# Fitting a helical minibinder to a nucleotidyltransferase substrate binding protein

How do we bind a surface where oily side chains lie scattered among acids and bases? Covering the oily patches releases water, but covering a charge is costly unless it finds a partner. That is the problem posed by a largely helical site on our target, a nucleotidyltransferase substrate binding protein from Eubacteriales.

Here is the target: MLQKIEHYISALAQLEQAVAIYQKSQQDALYRDGLIQRFEFTVELAWKSIKEYLEDQGSTTPIATPRAVLKEAFAAGVIQDAEEWNKIITARNITSHVYDEKTAEDVAAQICNDFLPLLKALGKFYCD

And here is our starting minibinder, 64 residues long: MILEVVKEYAGKSKRAAKKAERFLRRHEKRLGGKMSREEAIEVGKVLFEIFREEIEYDLEEENQ

Here is the predicted structure of the unmutated complex.
């Protein structure tokens, strides 16, 4: 298994656990912000692991940005919903800066309800 | 004390140090207040795991 894919699978497992802990805590702000940080790292590894995978499959184009990697991933069938993945990148970019409580609540809800299924589907792709 | 150990560990990566400072500022009253032993352990796990994984990844990238 490629090295960045191994890191992604590990990060994804930790993100899943963080979602469960956050929900069990009744949306406690400490666990919410911890969840957001794990999301940020998992998303970074998502595009970096995809880049590693595509290079292993013979891609020779230097791919410099997360959105460019995701575009090629969609064309190659690695991911299925490029528009929703773009929302994931947008949310990660928002969380990499200072954010208020409302933003943290909204992003955490998106992670739990909208983004986690896509991140899990990528993990499943690597294991199939 | 836990905060000092986490800050020192996070300092091994510039971006991890920045994230640690932001996280700690957002929760400074809670982290500086009285906590049960169980609560302190859970908070420590959250802080350590966030920064450990990212720091180890960053160090691997620097050594490649």
């Amino acid at each position: 298994m490629l090295q960045k894919i191994e890191h992604y699978i590990s990060a994804l497992a930790q993100l899943e656990q963080a979602v469960a802990i956050y929900q069990k805590s009744q949306q406690d702000a400490l666990y919410r912000d911890g969840l957001i940080q794990r999301f940020e790292f998992t998303v970074e590894l998502a595009w970096k692991s995809i880049k590693e995978y595509l290079e292993d499959q013979g891609s020779t184009t230097p791919i410099a940005t997360p959105r460019a990697v995701l575009k090629e991933a969609f064309a190659a069938g690695v991911i299925q919903d490029a528009e929703e993945w773009n929302k994931i990148i947008t949310a990660r970019n928002i969380t990499s800066h200072v954010y208020d409580e409302k933003t943290a609540e909204d992003v955490a809800a998106q992670i739990c309800n909208d983004f986690l299924p896509l991140l899990k589907a990528l993990g499943k792709f690597y294991c199939d | 004390m836990i905060l000092e150990v986490v800050k020192e560990y996070a300092g091994k990566s510039k971006r991890a140090a920045k994230k640690a400072e932001r996280f700690l500022r957002r929760h400074e009253k809670r982290l500086g207040g009285k906590m049960s032993r169980e609560e302190a352990i859970e908070v420590g796990k959250v802080l350590f795991e966030i920064f450990r994984e990212e720091i180890e990844y960053d160090l691997e990238e620097e050594n490649q």

Every structure we discuss is a prediction, and every effect on binding is computed from those models rather than measured.

The binder presents its second and third helices to the target. Each step makes a few substitutions in the running best, which at first is the starting design.

## Step 1: R26K and I50L

With R26K and I50L, predicted binding is essentially unchanged, so we keep the starting design. Arg26, on binder helix 2, forms salt bridges with target Asp33 and Glu101, and also lies against target Tyr99 and hydrogen-bonds to its backbone. Lysine keeps the bridges but loses Tyr99. On helix 3, Ile50 touches target Gly34 and Gln37, while leucine touches Gln37 and Arg38. Similar side chains appear to do similar work here.

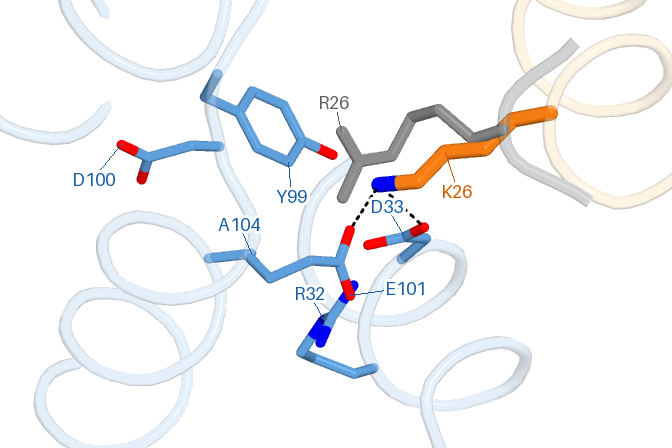
R26K near target Asp33, Tyr99 and Glu101, with the old side chain gray, the new one orange and target residues blue. These views use one predicted model apiece and draw its polar contacts as dashes; the description keeps to bonds found in a majority of the models.

## Step 2: R15K, R26N and E49Q

The combination of R15K, R26N and E49Q ranks worse and is dropped. Binder Arg15 normally pairs with target Glu44, while binder Glu49 only grazes target Arg38. The variant cannot be placed reliably, so its contacts are unknown. Short, neutral asparagine may be a poor replacement for Arg26, but we cannot separate the three effects.

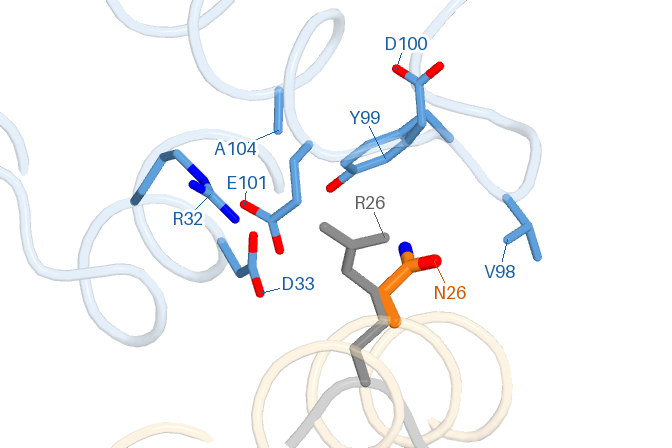
R26N beside target Asp33, Tyr99 and Glu101.

## Step 3: F23K, R30E and E49D

Next, F23K, R30E and E49D score far below the running best. On binder helix 2, Phe23 rests on target Leu30 and Asp33, and binder Arg30 pairs with target Asp28. No dependable binding arrangement emerges for the variant. Plausibly, it suffers from putting a charge on an oily contact and an acid opposite an acid.

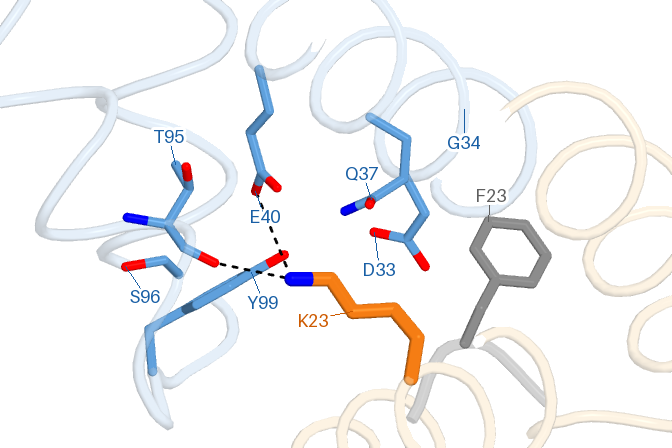
F23K near target Asp33, Gly34 and Gln37.

## Step 4: G32N, I50T and E53P

Together, G32N, I50T and E53P rank far better, giving us a new running best. Binder Glu53 hydrogen-bonds to target Ser10, pairs with Arg38 and touches Phe41. Proline gives up the polar links and sits against Gln14 and Phe41. Binder Thr50 still touches target Gly34 and Gln37, and binder loop position 32 has no lasting contact either way.

Elsewhere, binder Val46 now reaches target Leu30, and binder Phe51 reaches target Gln37. Proline usually disrupts helices, but here the smaller side chains may let helix 3 settle more snugly. The credit belongs to the trio.

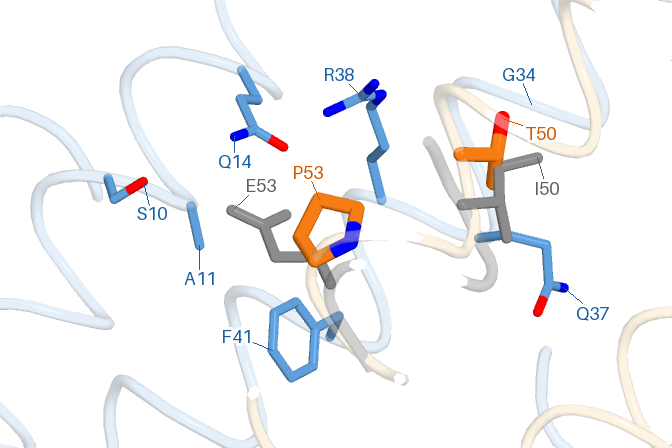
E53P and I50T facing target Gln14, Gln37, Arg38 and Phe41.

## Step 5: E42R, V46E and F51I

Predicted binding is greatly reduced by E42R, V46E and F51I, which we discard. In the running best, Glu42 hydrogen-bonds to target Tyr31, Val46 covers target Leu30 and Tyr31, and Phe51 meets target Gln37. The variant's placement is uncertain. One suspect is its Glu46, which would press a water-loving carboxylate onto a hydrophobic patch.

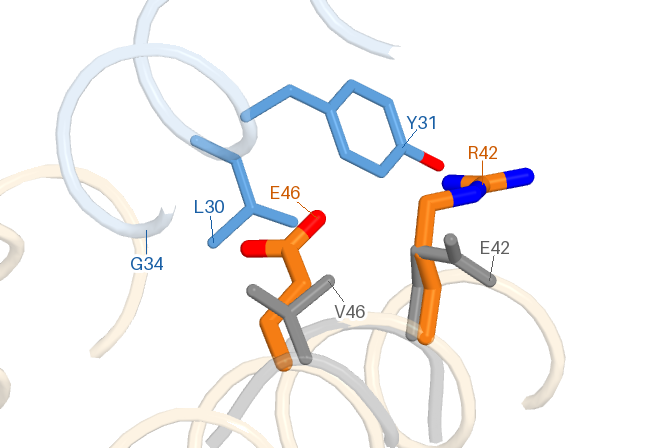
V46E and E42R, laid onto the earlier design's pose, near target Leu30 and Tyr31.

## Step 6: E60Q and E61Q

The pair E60Q and E61Q ranks worse, so both acids stay. Near the end of helix 3, Glu60 hydrogen-bonds to target Gln3 and His7, and glutamine keeps only His7. At binder position 61, a salt bridge to target Lys4 becomes a hydrogen bond. Binder Pro53 also loses target Phe41. Negative charge seems useful at this end.

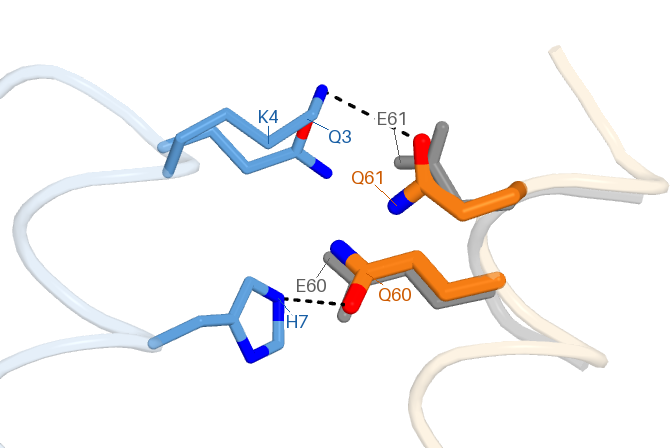
E60Q and E61Q opposite target Gln3, Lys4 and His7.

## Step 7: K19E, V43R and V46I

A design with K19E, V43R and V46I is predicted to bind far worse. Binder Lys19 pairs with target Glu40, and both valines touch target Leu30. Without a trustworthy model of the variant, we can only infer that the reversed charge repels Glu40, or that the larger side chains crowd Leu30.

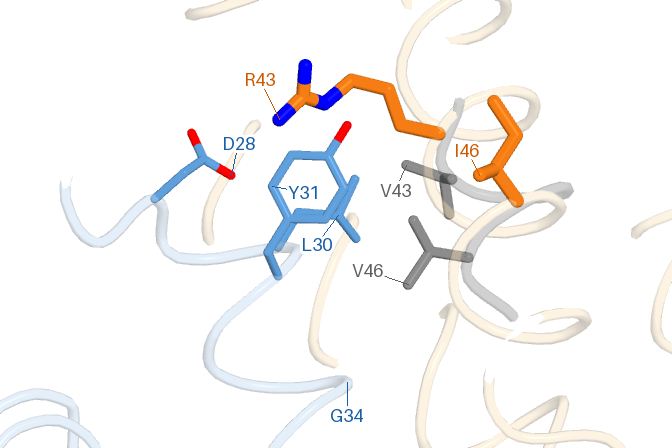
V46I and V43R, overlaid on the earlier design's pose, beside target Asp28, Leu30 and Tyr31.

## Step 8: H27Y and R30K

H27Y with R30K scores below the running best. Tyrosine preserves binder His27's contact with target Leu30 and hydrogen bond to Asp33, and adds a bond to the target backbone at Ala29. Binder Arg30, however, by now bridges to target Asp33 and Glu101, whereas lysine finds no steady partner. Binder Pro53 also slips off target Phe41. These losses may outweigh the extra hydrogen bond.

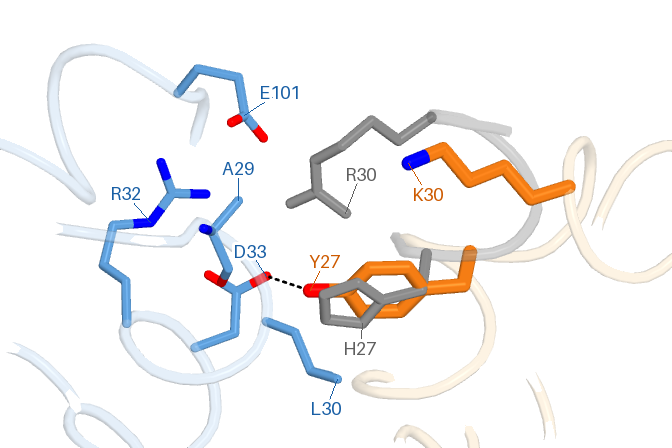
H27Y and R30K near target Ala29, Leu30, Asp33 and Glu101.

## Step 9: R15Y, K19H and R26K

Now R15Y, K19H and R26K rank far worse. The binder's salt bridges to target Glu44 and Glu40 disappear, as Tyr15 turns to target Phe41 and His19 hydrogen-bonds to target Gln37. Binder Lys26 behaves as in step 1, where it is tolerated. That casts suspicion on the two lost bridges, although contacts with target Leu30 and Tyr31 also thin out.

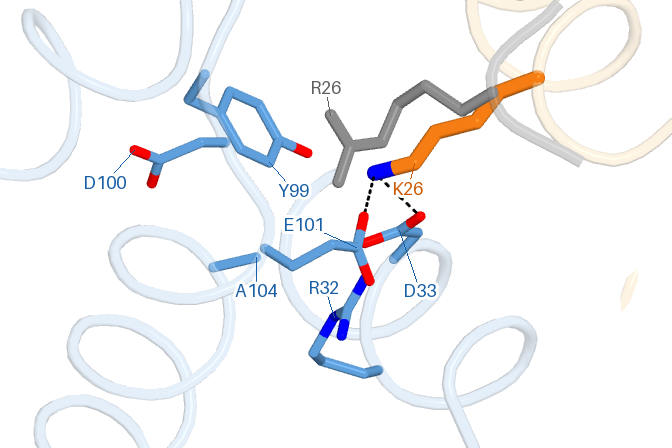
R26K with target Arg32, Asp33, Tyr99 and Glu101.

## Step 10: E42D and Y57S

After E42D and Y57S, predicted binding is sharply reduced. Binder Tyr57 spreads across target Lys4, His7, Phe41 and Leu45, while little serine reaches only Phe41. At binder position 42, aspartate is a carbon shorter than glutamate and loses target Tyr31. Both substitutions probably sacrifice useful reach, and neither is kept.

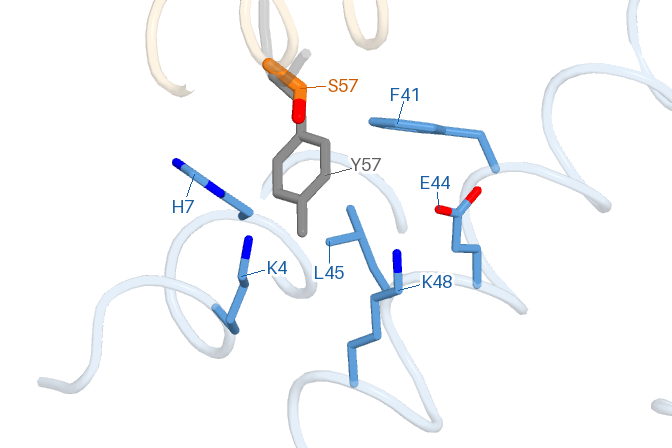
Y57S among target Lys4, His7, Phe41 and Leu45.

## Step 11: F23Y and R30Q

The variant with F23Y and R30Q scores far below the running best. Binder Phe23 lies on target Leu30, Asp33 and Gly34. Tyrosine gains a hydrogen bond to the Leu30 backbone but loses Gly34. Neutral Gln30 gives up the binder arginine's bridges to target Asp33 and Glu101. As in step 8, a new hydrogen bond apparently fails to pay for what is lost.

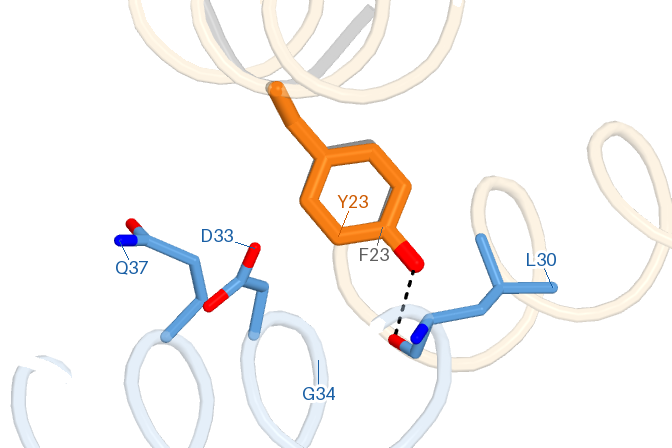
F23Y against target Leu30, Asp33 and Gly34.

## Step 12: F23Y, R26W and F51W

With F23Y, R26W and F51W, the design ranks far worse and has no convincing docked position. Tryptophan cannot reproduce binder Arg26's salt bridges. The enlarged aromatic side chains at 23 and 51 may also fit poorly where the phenylalanines meet target Gly34 and Gln37.

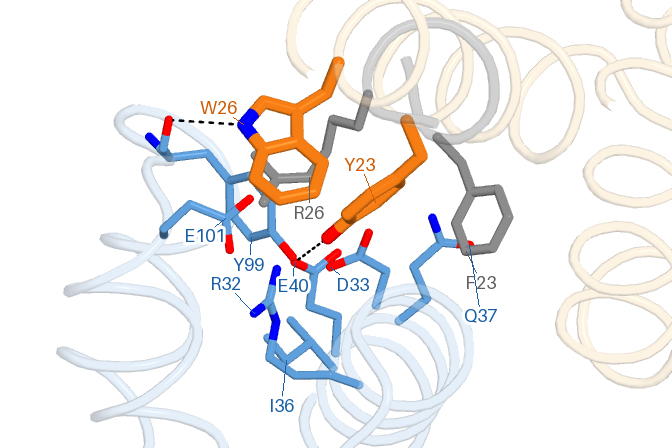
R26W and F23Y near target Asp33, Gln37, Tyr99 and Glu101.

## Step 13: R26L, T50F and P53K

R26L, T50F and P53K leave predicted binding greatly reduced. The new contacts are too uncertain to read, so we reason from the old ones. Leucine removes a charge facing target Asp33 and Glu101, and the other substitutions add bulk where compact residues meet target Gln37, Gln14 and Phe41. Any of these could contribute.

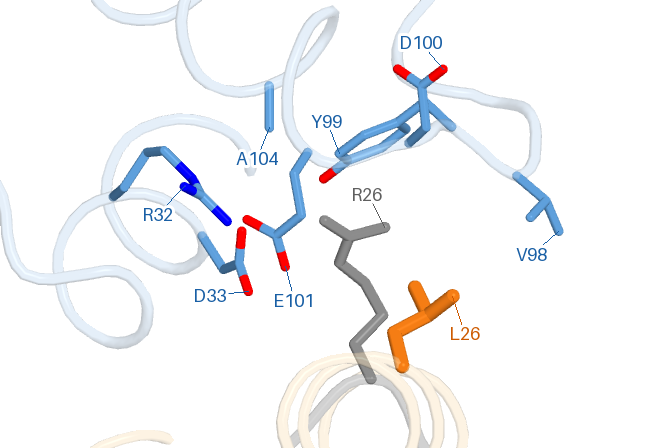
R26L facing target Asp33, Tyr99 and Glu101.

## Step 14: A10I, A40L and E62A

Adding A10I, A40L and E62A to the step 4 design ranks better, and this becomes the running best. Position 10 is on binder helix 1 and the others are on helix 3. None holds a target contact before or after, and a few contacts elsewhere vanish, including binder Lys19's bridge to target Glu40. The contacts do not explain the gain, though better packing within the binder is conceivable.

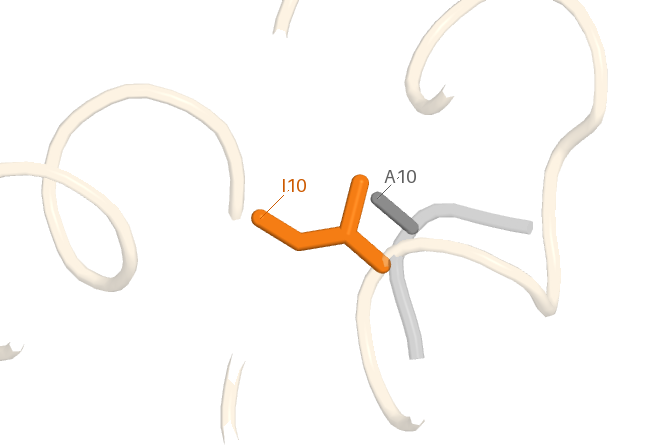
A10I, with no target residue close enough to draw.

## Step 15: F23A and V46A

With F23A and V46A, the binder is predicted to bind far worse. Phe23 and Val46 both cover target Leu30, and also touch target Asp33 and Tyr31 respectively. Neither alanine maintains a contact. Although binder Lys19 regains its bridge, this looks like the cost of uncovering a hydrophobic patch, and we keep the larger residues.

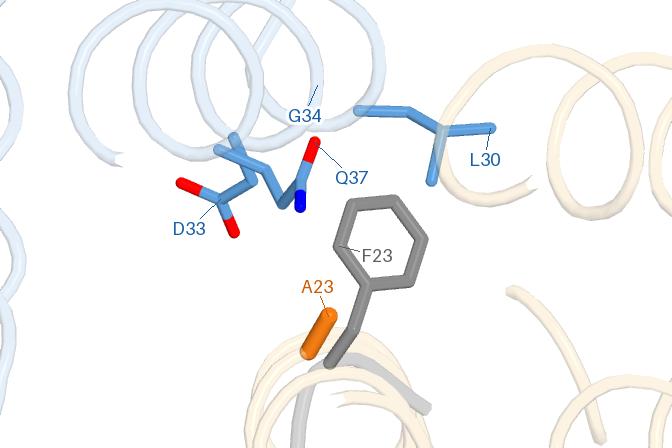
F23A beside target Leu30, Asp33 and Gly34.

## Step 16: K7M and I55V

Predicted binding is improved by K7M and I55V, and both join the running best. Neither position, on helices 1 and 3 respectively, engages the target steadily before or after. Binder Lys19 recovers target Glu40 and binder Arg30 reaches target Ala29, but binder His27 loses its hydrogen bond to target Asp33. These mixed shifts offer no clear cause, and the effect is presumably indirect.

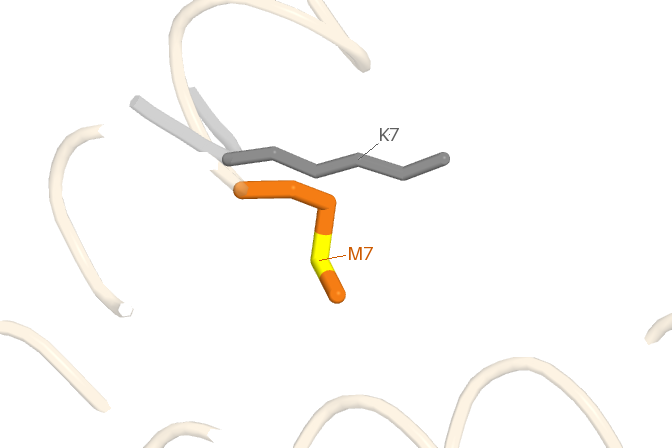
K7M, with no target residue near enough to show.

## Step 17: F23Q, R26Q and F51Q

The three glutamines of F23Q, R26Q and F51Q score far below the running best, and yield no reliable complex. Glutamine can hydrogen-bond, but it offers neither an aromatic face for target Leu30 or Gln37 nor a charge for target Asp33 and Glu101. Losing both kinds of interaction is a likely explanation.

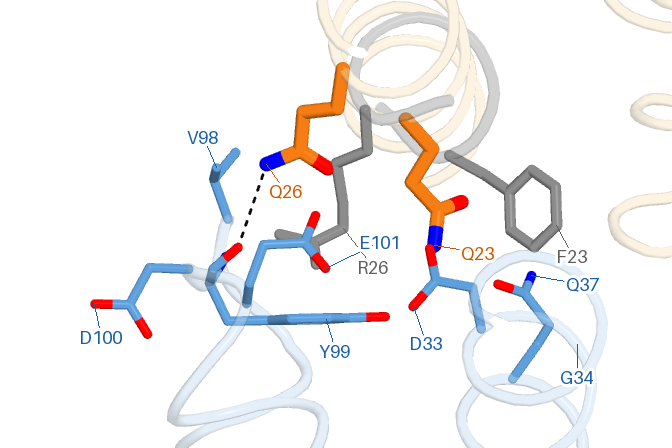
R26Q and F23Q near target Asp33, Gly34, Tyr99 and Glu101.

## Step 18: K45F and E54I

K45F with E54I ranks about the same, so the running best stands. Binder position 45 has no steady target partner in either form. Isoleucine at 54 keeps the contact with target Phe41 and removes a negative charge near target Glu44. We might expect that to help, but the pair shows no net benefit.

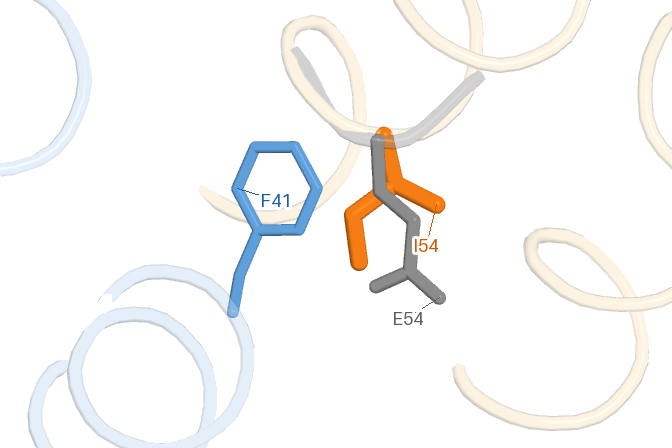
E54I next to target Phe41.

## Step 19: R26P, E42K and Q64R

The set R26P, E42K and Q64R ranks worse and is left behind. Proline merely brushes target Asp33, abandoning binder Arg26's network. Binder Lys42 trades a hydrogen bond to target Tyr31 for a salt bridge to Asp28, while touching Leu30 and Tyr31. At the binder's tail, Arg64 touches target Gln3 without the former hydrogen bond. Binder Arg30 also loses its bridge to Asp33, so the new ion pair seems insufficient compensation.

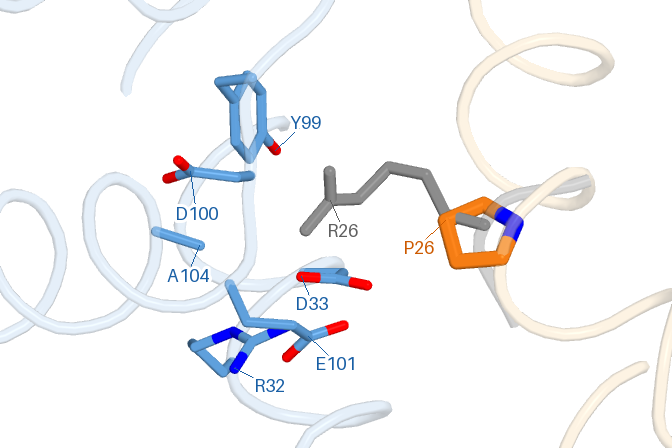
R26P near target Asp33, Tyr99 and Glu101.

## The design with K7M, A10I, G32N, A40L, I50T, E53P, I55V and E62A

Our overall best combines steps 4, 14 and 16. It ranks far better than the start, and its interface is predicted with confidence.

Its sequence is: MILEVVMEYIGKSKRAAKKAERFLRRHEKRLNGKMSREELIEVGKVLFETFRPEVEYDLEEANQ

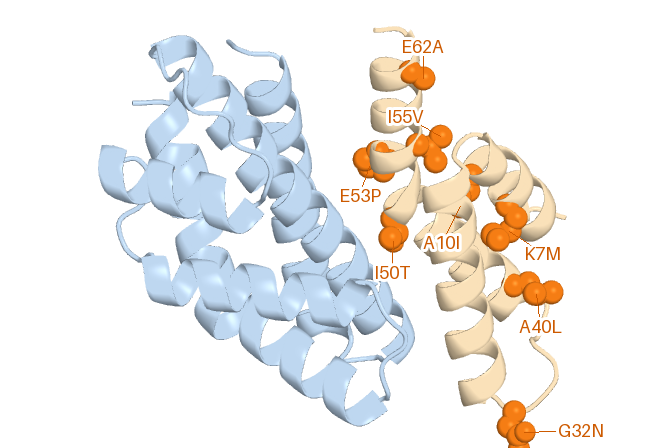
The whole final complex, with the target pale blue, the binder pale orange and side chains that differ from the start as orange spheres.

So what does this target want? The predictions favor hydrophobic cover for target Leu30 and Tyr31, supplied by binder Phe23, Val43 and Val46. They also favor a large aromatic at binder position 57, spanning target His7, Phe41 and Leu45. Between these patches, compact Thr50 and Pro53 do well, with the binder's Phe51 resting on target Gln37.

Around that packing, the models prefer complementary charges. On helix 2, that means Arg15 and Lys19 opposite target Glu44 and Glu40, and arginines at 26 and 30 opposite target Asp33 and Glu101, though lysine may serve at 26. On helix 3, it means glutamates at 42, 60 and 61, reaching target Tyr31, His7 and Lys4. Positions away from the interface are worth exploring too.

Because the substitutions come in groups, each preference remains an inference. Overall, the predictions argue against shrinking or charging the hydrophobic contacts, adding much bulk at 50 and 53, and giving up helix 2's salt bridges in exchange for hydrogen bonds.